The starting design is a 78-residue minibinder with three helices, modelled against a DUF4325 domain-containing protein from Eubacteriales. Its third helix lies along the target and supplies most of the interface, while its first helix adds a smaller patch. Every structure and binding outcome described here comes from computation, not from experimental measurement.

The target sequence, which may be one domain of the protein: MHDVKVYLEFDKMITSLAGNRLGREVYKKQIADKMTDKGVLAILPEYIEDIASSFYEGIFAELKEKYGTERAHELLSIYTNNEYINNKMNDIRETYGV

The starting binder sequence: MSRGEVLRLFQEALRQISILAEAAEDDPELLSIPIHRYRQLLRFIERERNAPGFNYERARSEIEANIAHWKGVRRLLQ

Backbone model:
Amino acid sequence: MHDVKVYLEFDKMITSLAGNRLGREVYKKQIADKMTDKGVLAILPEYIEDIASSFYEGIFAELKEKYGTERAHELLSIYTNNEYINNKMNDIRETYGV
Amino acid sequence: MSRGEVLRLFQEALRQISILAEAAEDDPELLSIPIHRYRQLLRFIERERNAPGFNYERARSEIEANIAHWKGVRRLLQ
Repeated sequence: MHDVKVYLEFDKMITSLAGNRLGREVYKKQIADKMTDKGVLAILPEYIEDIASSFYEGIFAELKEKYGTERAHELLSIYTNNEYINNKMNDIRETYGV
Repeated sequence: MSRGEVLRLFQEALRQISILAEAAEDDPELLSIPIHRYRQLLRFIERERNAPGFNYERARSEIEANIAHWKGVRRLLQ
């Protein structure tokens, strides 16, 4: 399990996450400084209701460039209390190896 | 249309609309353009929903997440 937990923050008007650029910015601004070789568990706020594959791809992009896809997903896990979103993230990972 | 062609056209359209949306992200009037394009794409996949091998539900879910996101961005800017 990951040693560090990060509670991600967005503007509350943003209830659906999309965009590769947004994903990269969230990683850079909210996760990167806390990343260790034991990894980070990032928690989506409860007001997030949906997620697009482009955001998921973006938030992993720097890790994938540095360490490859397998290690990137060992280092960063994203979780929410919303099982619809957790299931959608699993489907995104399986479909495109993101 | 062939099974691979619908998926390819969908993926390319999704990519192009995303580029447009990111370019418009600071202007609520301009954001109406990519939101409309996503709705057009939604109608396209509804017409092609029975194409062999095309996963309509996954495609619809992807478009809807994008629409909701950019509508939220537009609201934030207004």

On the binder's first helix, Glu22 and Glu25 meet target Arg21. Along the third, binder Arg58 and Ser61 reach the helical target residues Tyr84, Lys88, Asp91 and Thr95, while binder Glu62 and Ala65 cover the target stretch from Asp50 to Ser53. Farther on, binder His69, Val73, Arg75 and Leu76 follow a target loop spanning Asp11 to Ala18. Each variant is built on the best design so far, called the incumbent, and compared with it.

The first mutation is asparagine 66 to glutamine, on the third helix, where the asparagine only grazes target Ala18, Ala52 and Ser54. The variant underperforms in silico and is dropped. Gln66 rests against target Ala52 and hydrogen-bonds to target Ser54, so added contacts alone do not ensure a gain. The longer side chain may be awkward to accommodate.

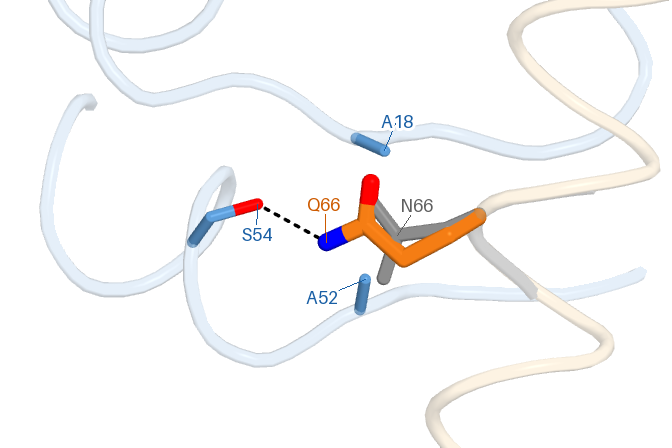
Asparagine 66 to glutamine near target Ala18, Ala52 and Ser54, with the old side chain in gray, the new one in orange and target residues in blue. These views use one predicted model apiece and draw its polar contacts as dashes; a bond that most other predictions lack is treated as absent in the text.

Glutamate 25 to methionine replaces a first-helix residue that forms a salt bridge with target Arg21. Predicted binding is essentially unchanged, and the starting design stays. Met25 lies against the same arginine, so either packing compensates for the lost charge pair or that pair contributes little.

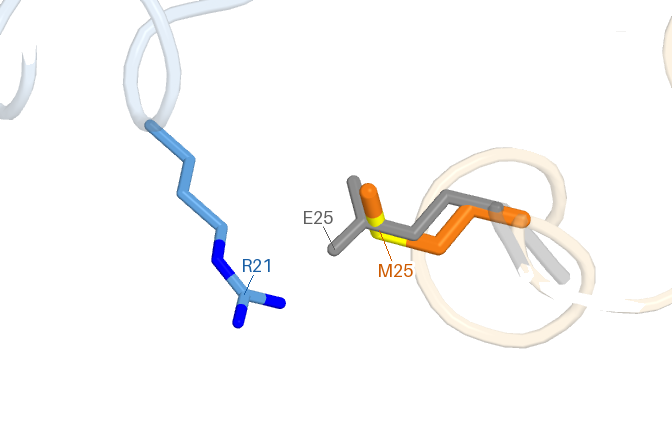
Glutamate 25 to methionine beside target Arg21.

One turn away comes glutamate 22 to leucine. The glutamate hydrogen-bonds to the backbone of target Asn20, and engages target Arg21 through packing and a hydrogen bond from its own backbone. This mutation is predicted to weaken binding sharply and is discarded. The binder can no longer be placed reliably, plausibly because a leucine side chain cannot accept hydrogen bonds from the target's backbone.

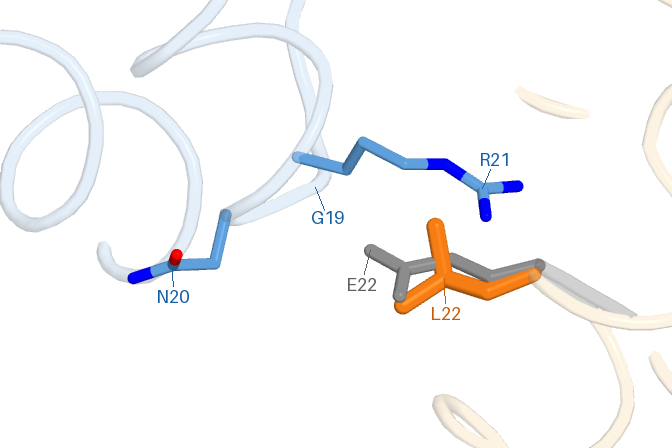
Glutamate 22 to leucine, overlaid on the earlier design's pose, with target Gly19, Asn20 and Arg21.

Proline 28 to alanine alters a second-helix residue with no lasting target contact. The variant performs about as well in silico as the incumbent and is not kept. Ala28 also stays clear of the target, and the binder apparently does not depend on proline's rigidity here.

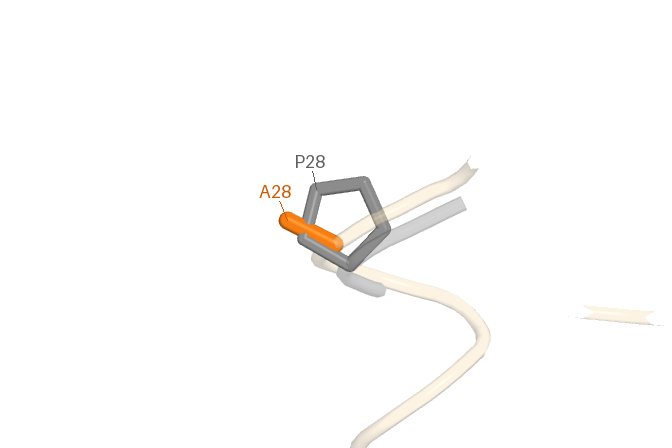
Proline 28 to alanine, with no target residue near enough to draw.

Glutamine 11 to arginine changes a first-helix residue that likewise has no consistent partner on the target. The variant outperforms the starting design in silico and becomes the incumbent. Arg11 makes no persistent contact in this model either, so the contacts leave the gain unexplained.

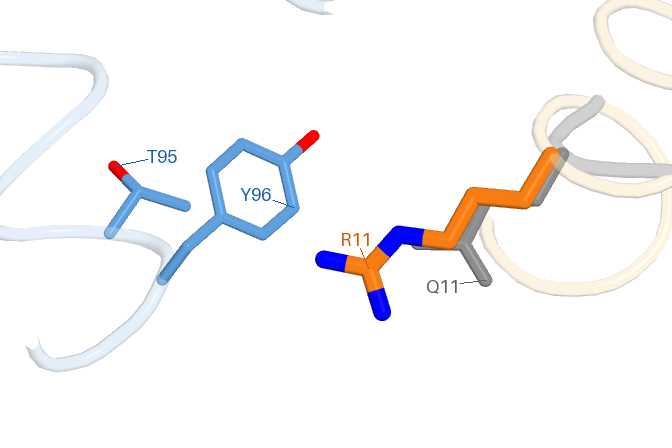
Glutamine 11 to arginine, shown with target Thr95 and Tyr96.

The next variant combines glutamate 62 to isoleucine with alanine 65 to threonine. Glu62 sits against target Ala52 and Ser53, hydrogen-bonding to the serine's side chain and backbone. Ala65 nestles against target Asp50 and Ala52, and its backbone hydrogen-bonds to target Ser16. Together the mutations are predicted to destabilize the complex severely, and neither is kept. No dependable binding arrangement emerges. Lost hydrogen bonds at 62 or crowding by the branched threonine at 65 could each be responsible.

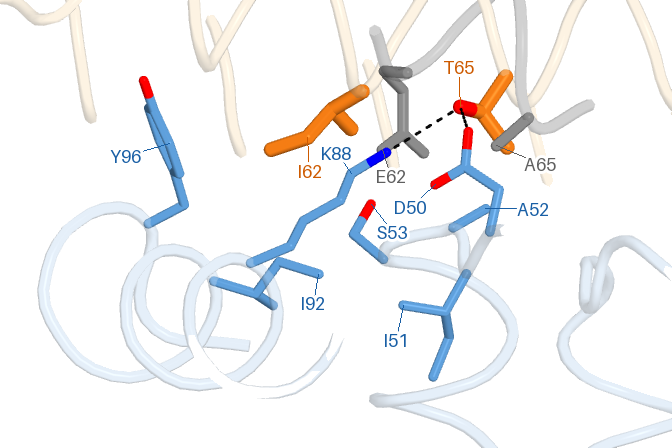
Glutamate 62 to isoleucine and alanine 65 to threonine, among target Asp50, Ile51, Ala52, Ser53, Lys88 and Tyr96.

Glutamate 25 to alanine revisits the salt bridge with target Arg21. Expected affinity hardly moves, so the incumbent stands. Ala25 has no regular contact with the target. Since both methionine and alanine are tolerated, the salt bridge seems dispensable, as charge pairs exposed to water often are.

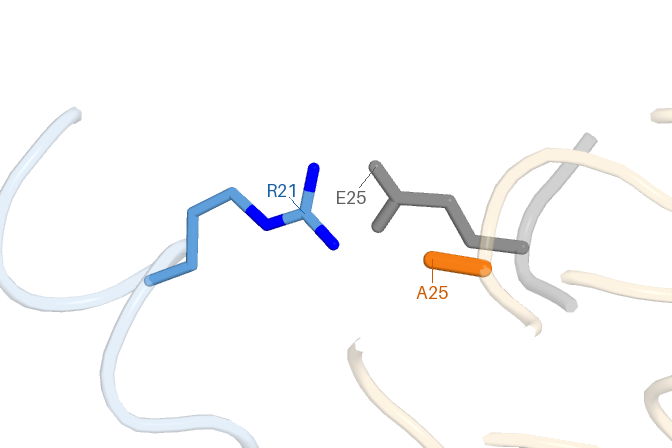
Glutamate 25 to alanine beside target Arg21.

Asparagine 66 to glutamine now recurs in the design carrying Arg11, again replacing a residue that brushes target Ala18, Ala52 and Ser54. This variant is a much poorer predicted binder and is set aside. Its position on the target is uncertain. Both glutamine results suggest that the site has little use for extra length.

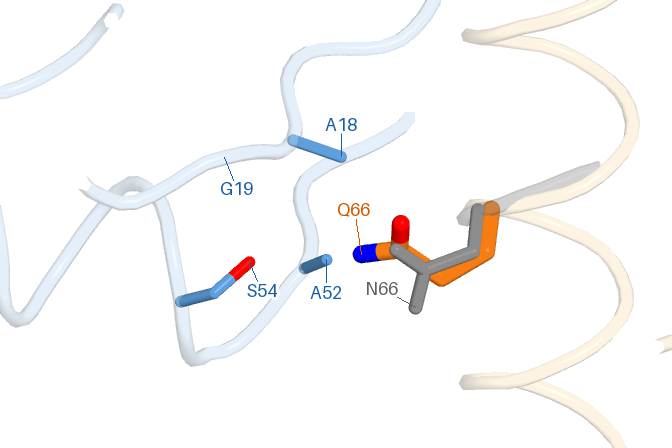
Asparagine 66 to glutamine, overlaid on the earlier design's pose, with target Ala18, Gly19, Ala52 and Ser54.

Serine 61 to glutamine replaces a small residue that hydrogen-bonds to target Tyr84 and Lys88. The mutation is expected to reduce affinity, and serine stays. Gln61 retains the bond from its backbone to target Lys88 but loses the side-chain bonds, while binder Arg58 gains packing against target Asp91. Glutamine probably carries its polar group too far out to substitute for the hydroxyl.

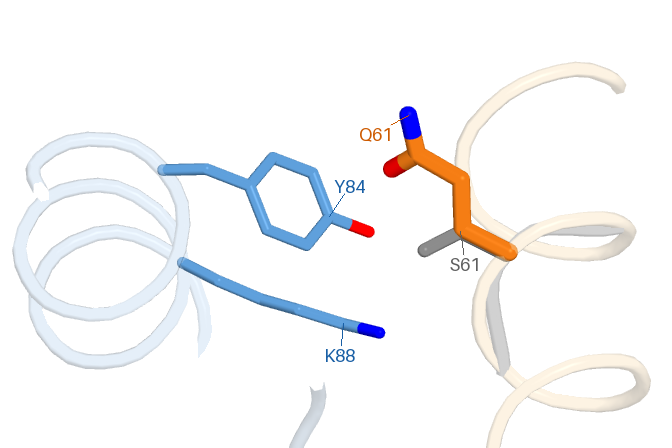
Serine 61 to glutamine next to target Tyr84 and Lys88.

Glutamate 62 to tyrosine arrives together with leucine 76 to valine. The glutamate hydrogen-bonds to target Ser53, and the leucine, near the end of the third helix, leans on target Asp11 and Met13. The pair underperforms badly in silico and is rejected. The model offers no trustworthy placement. A bulky ring may not fit at 62, or valine may fall short at 76, but the effects cannot be separated.

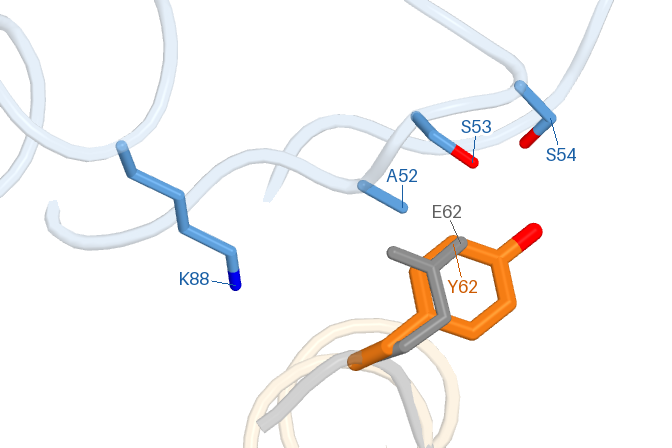
Glutamate 62 to tyrosine, overlaid on the earlier design's pose, with target Ala52, Ser53, Ser54 and Lys88.

Glycine 72 to alanine adds a methyl group where the third helix skims target Met13 and Ile14. It is predicted to strengthen binding, and Ala72 joins Arg11 in the incumbent. The alanine's contact remains marginal, although binder Glu25 gains packing against target Arg21. Alanine favors helices much more than glycine does, so a steadier binding helix is a reasonable explanation.

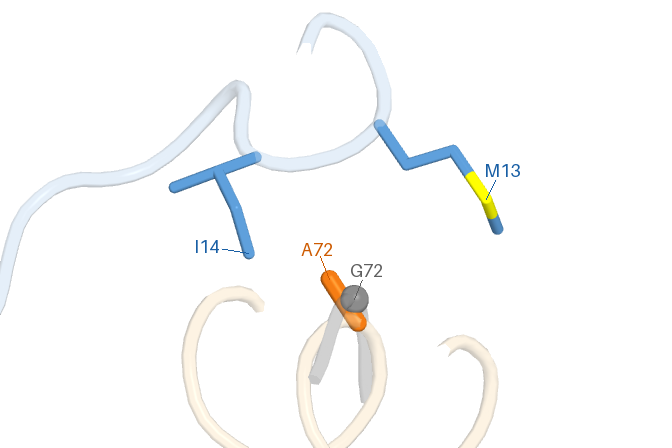
Glycine 72 to alanine near target Met13 and Ile14.

Histidine 69 to tryptophan enlarges a ring that, in the incumbent, lies against target Ser16 and Ala18 and hydrogen-bonds to their backbones. The result is a far poorer predicted binder, and histidine is retained. Trp69 spreads over target Ile14, Ser16, Ala18 and Leu22, keeping the bond to Ala18 but losing that to Ser16. Binder Arg11 also touches target Tyr96. The broader packing apparently cannot replace histidine's polar fit to the loop.

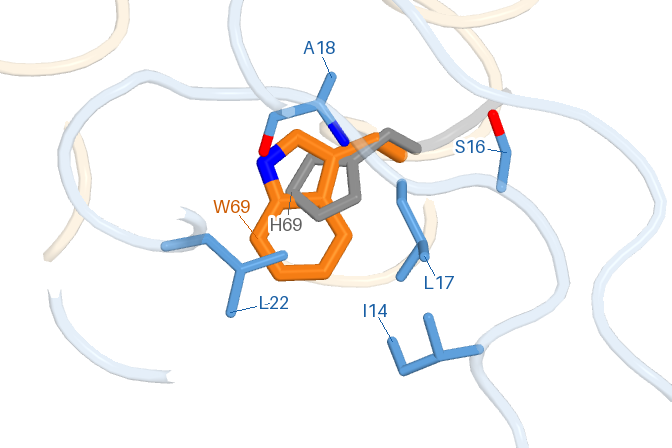
Histidine 69 to tryptophan among target Ile14, Ser16, Leu17, Ala18 and Leu22.

Alanine 65 to phenylalanine changes the residue tucked against target Asp50 and Ala52, whose backbone bonds to target Ser16. The mutation is predicted to destabilize the complex greatly and is not adopted. No well-defined complex results. The helix likely approaches the target too closely here to leave room for a ring.

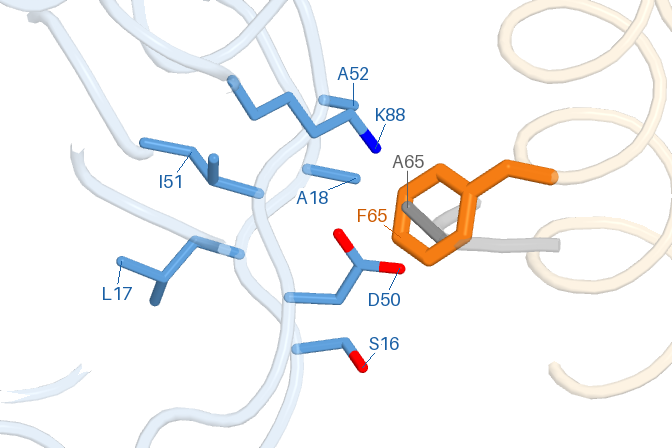
Alanine 65 to phenylalanine with target Ser16 to Ala18, Asp50 to Ala52, and Lys88.

Histidine 69 to serine puts a small polar residue in place of the ring that bonds to target Ser16 and Ala18. This is expected to reduce affinity steeply, leaving the incumbent in place. The modelled binder has no reliable position, perhaps because serine cannot reach the loop. With larger and smaller replacements both disfavored, histidine's particular shape and bonding geometry seem to matter.

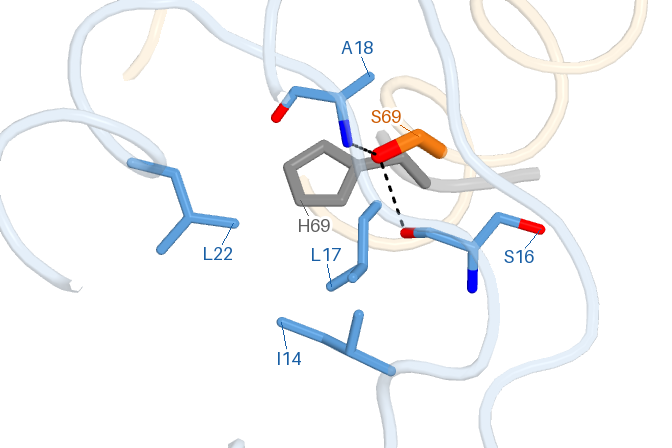
Histidine 69 to serine among target Ile14, Ser16, Leu17, Ala18 and Leu22.

Glutamate 22 to aspartate shortens an acid that now hydrogen-bonds to the backbones of target Asn20 and Arg21. The variant roughly ties the incumbent in silico, so glutamate remains. Asp22 loses the bond to Asn20 but still lies against Arg21 and bonds to its backbone. Elsewhere, binder Arg11 meets target Tyr96, and binder Glu25 comes near the target's own, like-charged Glu25. Set beside the leucine result, this suggests that the carboxylate matters more than its exact reach.

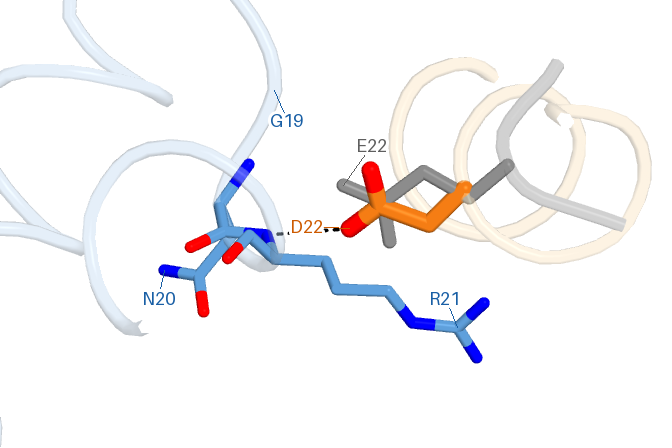
Glutamate 22 to aspartate near target Gly19, Asn20 and Arg21.

Arginine 58 to lysine is paired with leucine 76 to alanine. The arginine forms a salt bridge with target Asp91, while the leucine now covers target Asp11, Met13 and Ile14. The combination is predicted to weaken binding drastically and is abandoned. Its docking is too uncertain to interpret. Lysine keeps the charge but changes the bonding geometry, and alanine gives up nonpolar surface, so either could contribute.

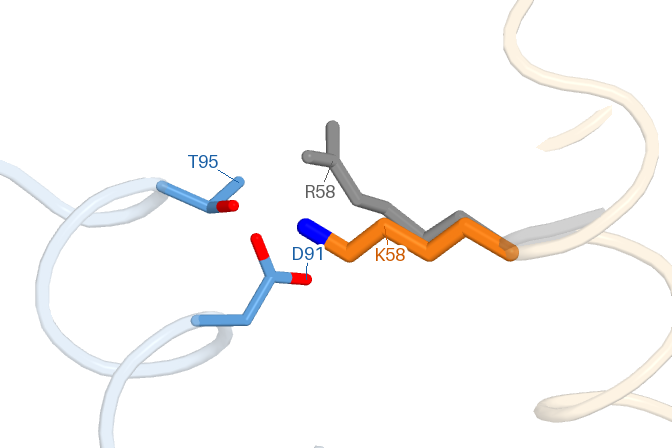
Arginine 58 to lysine, overlaid on the earlier design's pose, with target Asp91 and Thr95.

Leucine 76 to tryptophan changes only the residue covering target Asp11, Met13 and Ile14. The variant underperforms in silico, and leucine stays. Trp76 keeps no stable hold on the target, and binder Arg75 loses its packing against target Met13, although binder His69 picks up target Ile14. The indole is probably too large to settle where leucine does.

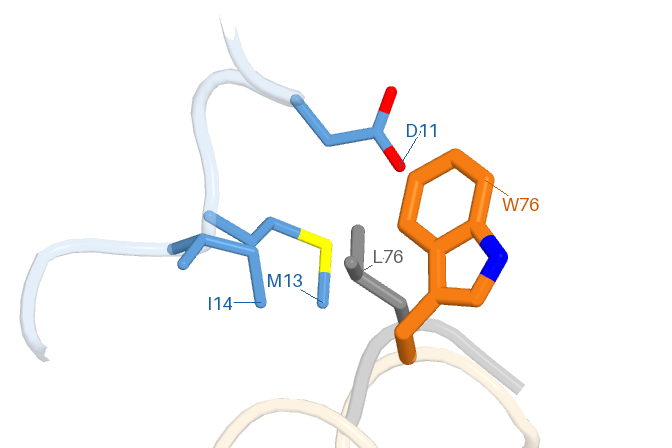
Leucine 76 to tryptophan with target Asp11, Met13 and Ile14.

Serine 18 to aspartate comes with glutamate 62 to aspartate. The serine, on the first helix, has no sustained target contact, whereas the glutamate touches target Ala52 and hydrogen-bonds to target Ser53. This variant is a better predicted binder, and both mutations enter the incumbent. Asp18 just reaches target Ser54. Asp62 sheds glutamate's packing but preserves the bonds to Ser53, and binder Ala65 gains contact with target Ile51. A shorter acid may let the helix sit closer, though neither mutation can be credited alone.

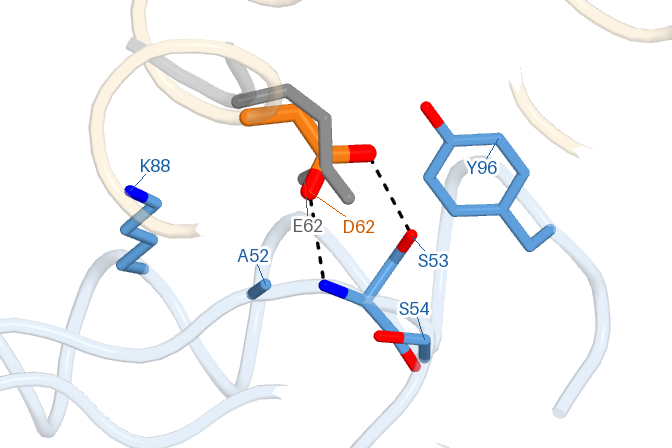
Glutamate 62 to aspartate with target Ala52, Ser53, Ser54, Lys88 and Tyr96.

Arginine 75 to methionine removes the charge from a residue resting on target Met13. Predicted affinity stays about level, and the mutation is not carried forward. Met75 makes only glancing contact with target Met13, which suggests that neither the charge nor the packing here contributes much.

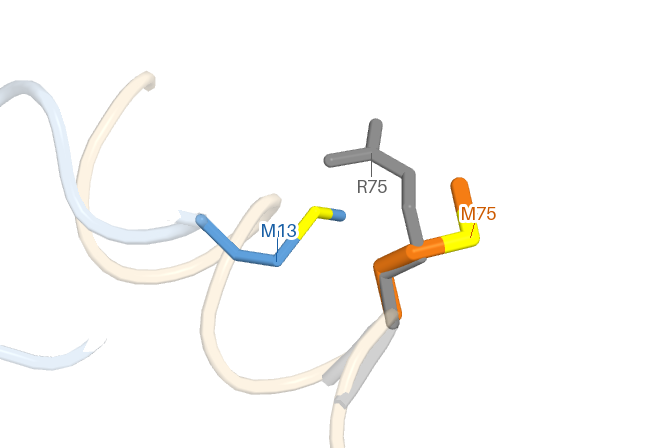
Arginine 75 to methionine beside target Met13.

The best design overall carries glutamine 11 to arginine, serine 18 to aspartate, glutamate 62 to aspartate and glycine 72 to alanine. It far outperforms the starting design in silico, and its interface is confidently predicted, with binder Arg11 lying against target Tyr96.

Its sequence: MSRGEVLRLFREALRQIDILAEAAEDDPELLSIPIHRYRQLLRFIERERNAPGFNYERARSDIEANIAHWKAVRRLLQ

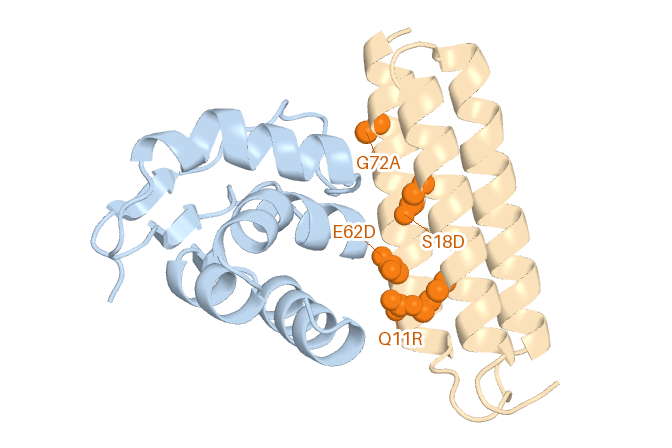
The whole final complex, with the target in pale blue, the binder in pale orange and the side chains that differ from the start as orange spheres.

Against this target, the predictions favor precisely placed polar groups over added bulk. The binder does best with an acid of either length at 22 for the backbone around target Arg21, serine at 61 for target Tyr84 and Lys88, and histidine at 69 for the backbones of target Ser16 and Ala18. They also favor a small alanine at 65 and a medium-sized leucine at 76 against the target's loops. An acid at 62 for target Ser53 and arginine at 58 for target Asp91 look worth keeping, though both positions are changed only in paired mutations.

Around that core, the predictions favor binder Arg11, the helix-forming Ala72, and Asp18 together with Asp62, while positions 25, 28 and 75 tolerate the replacements tried. They argue against leucine at 22, glutamine at 61 or 66, serine at 69, and large aromatic side chains at 65, 69 or 76, even where a bigger residue touches more of the target.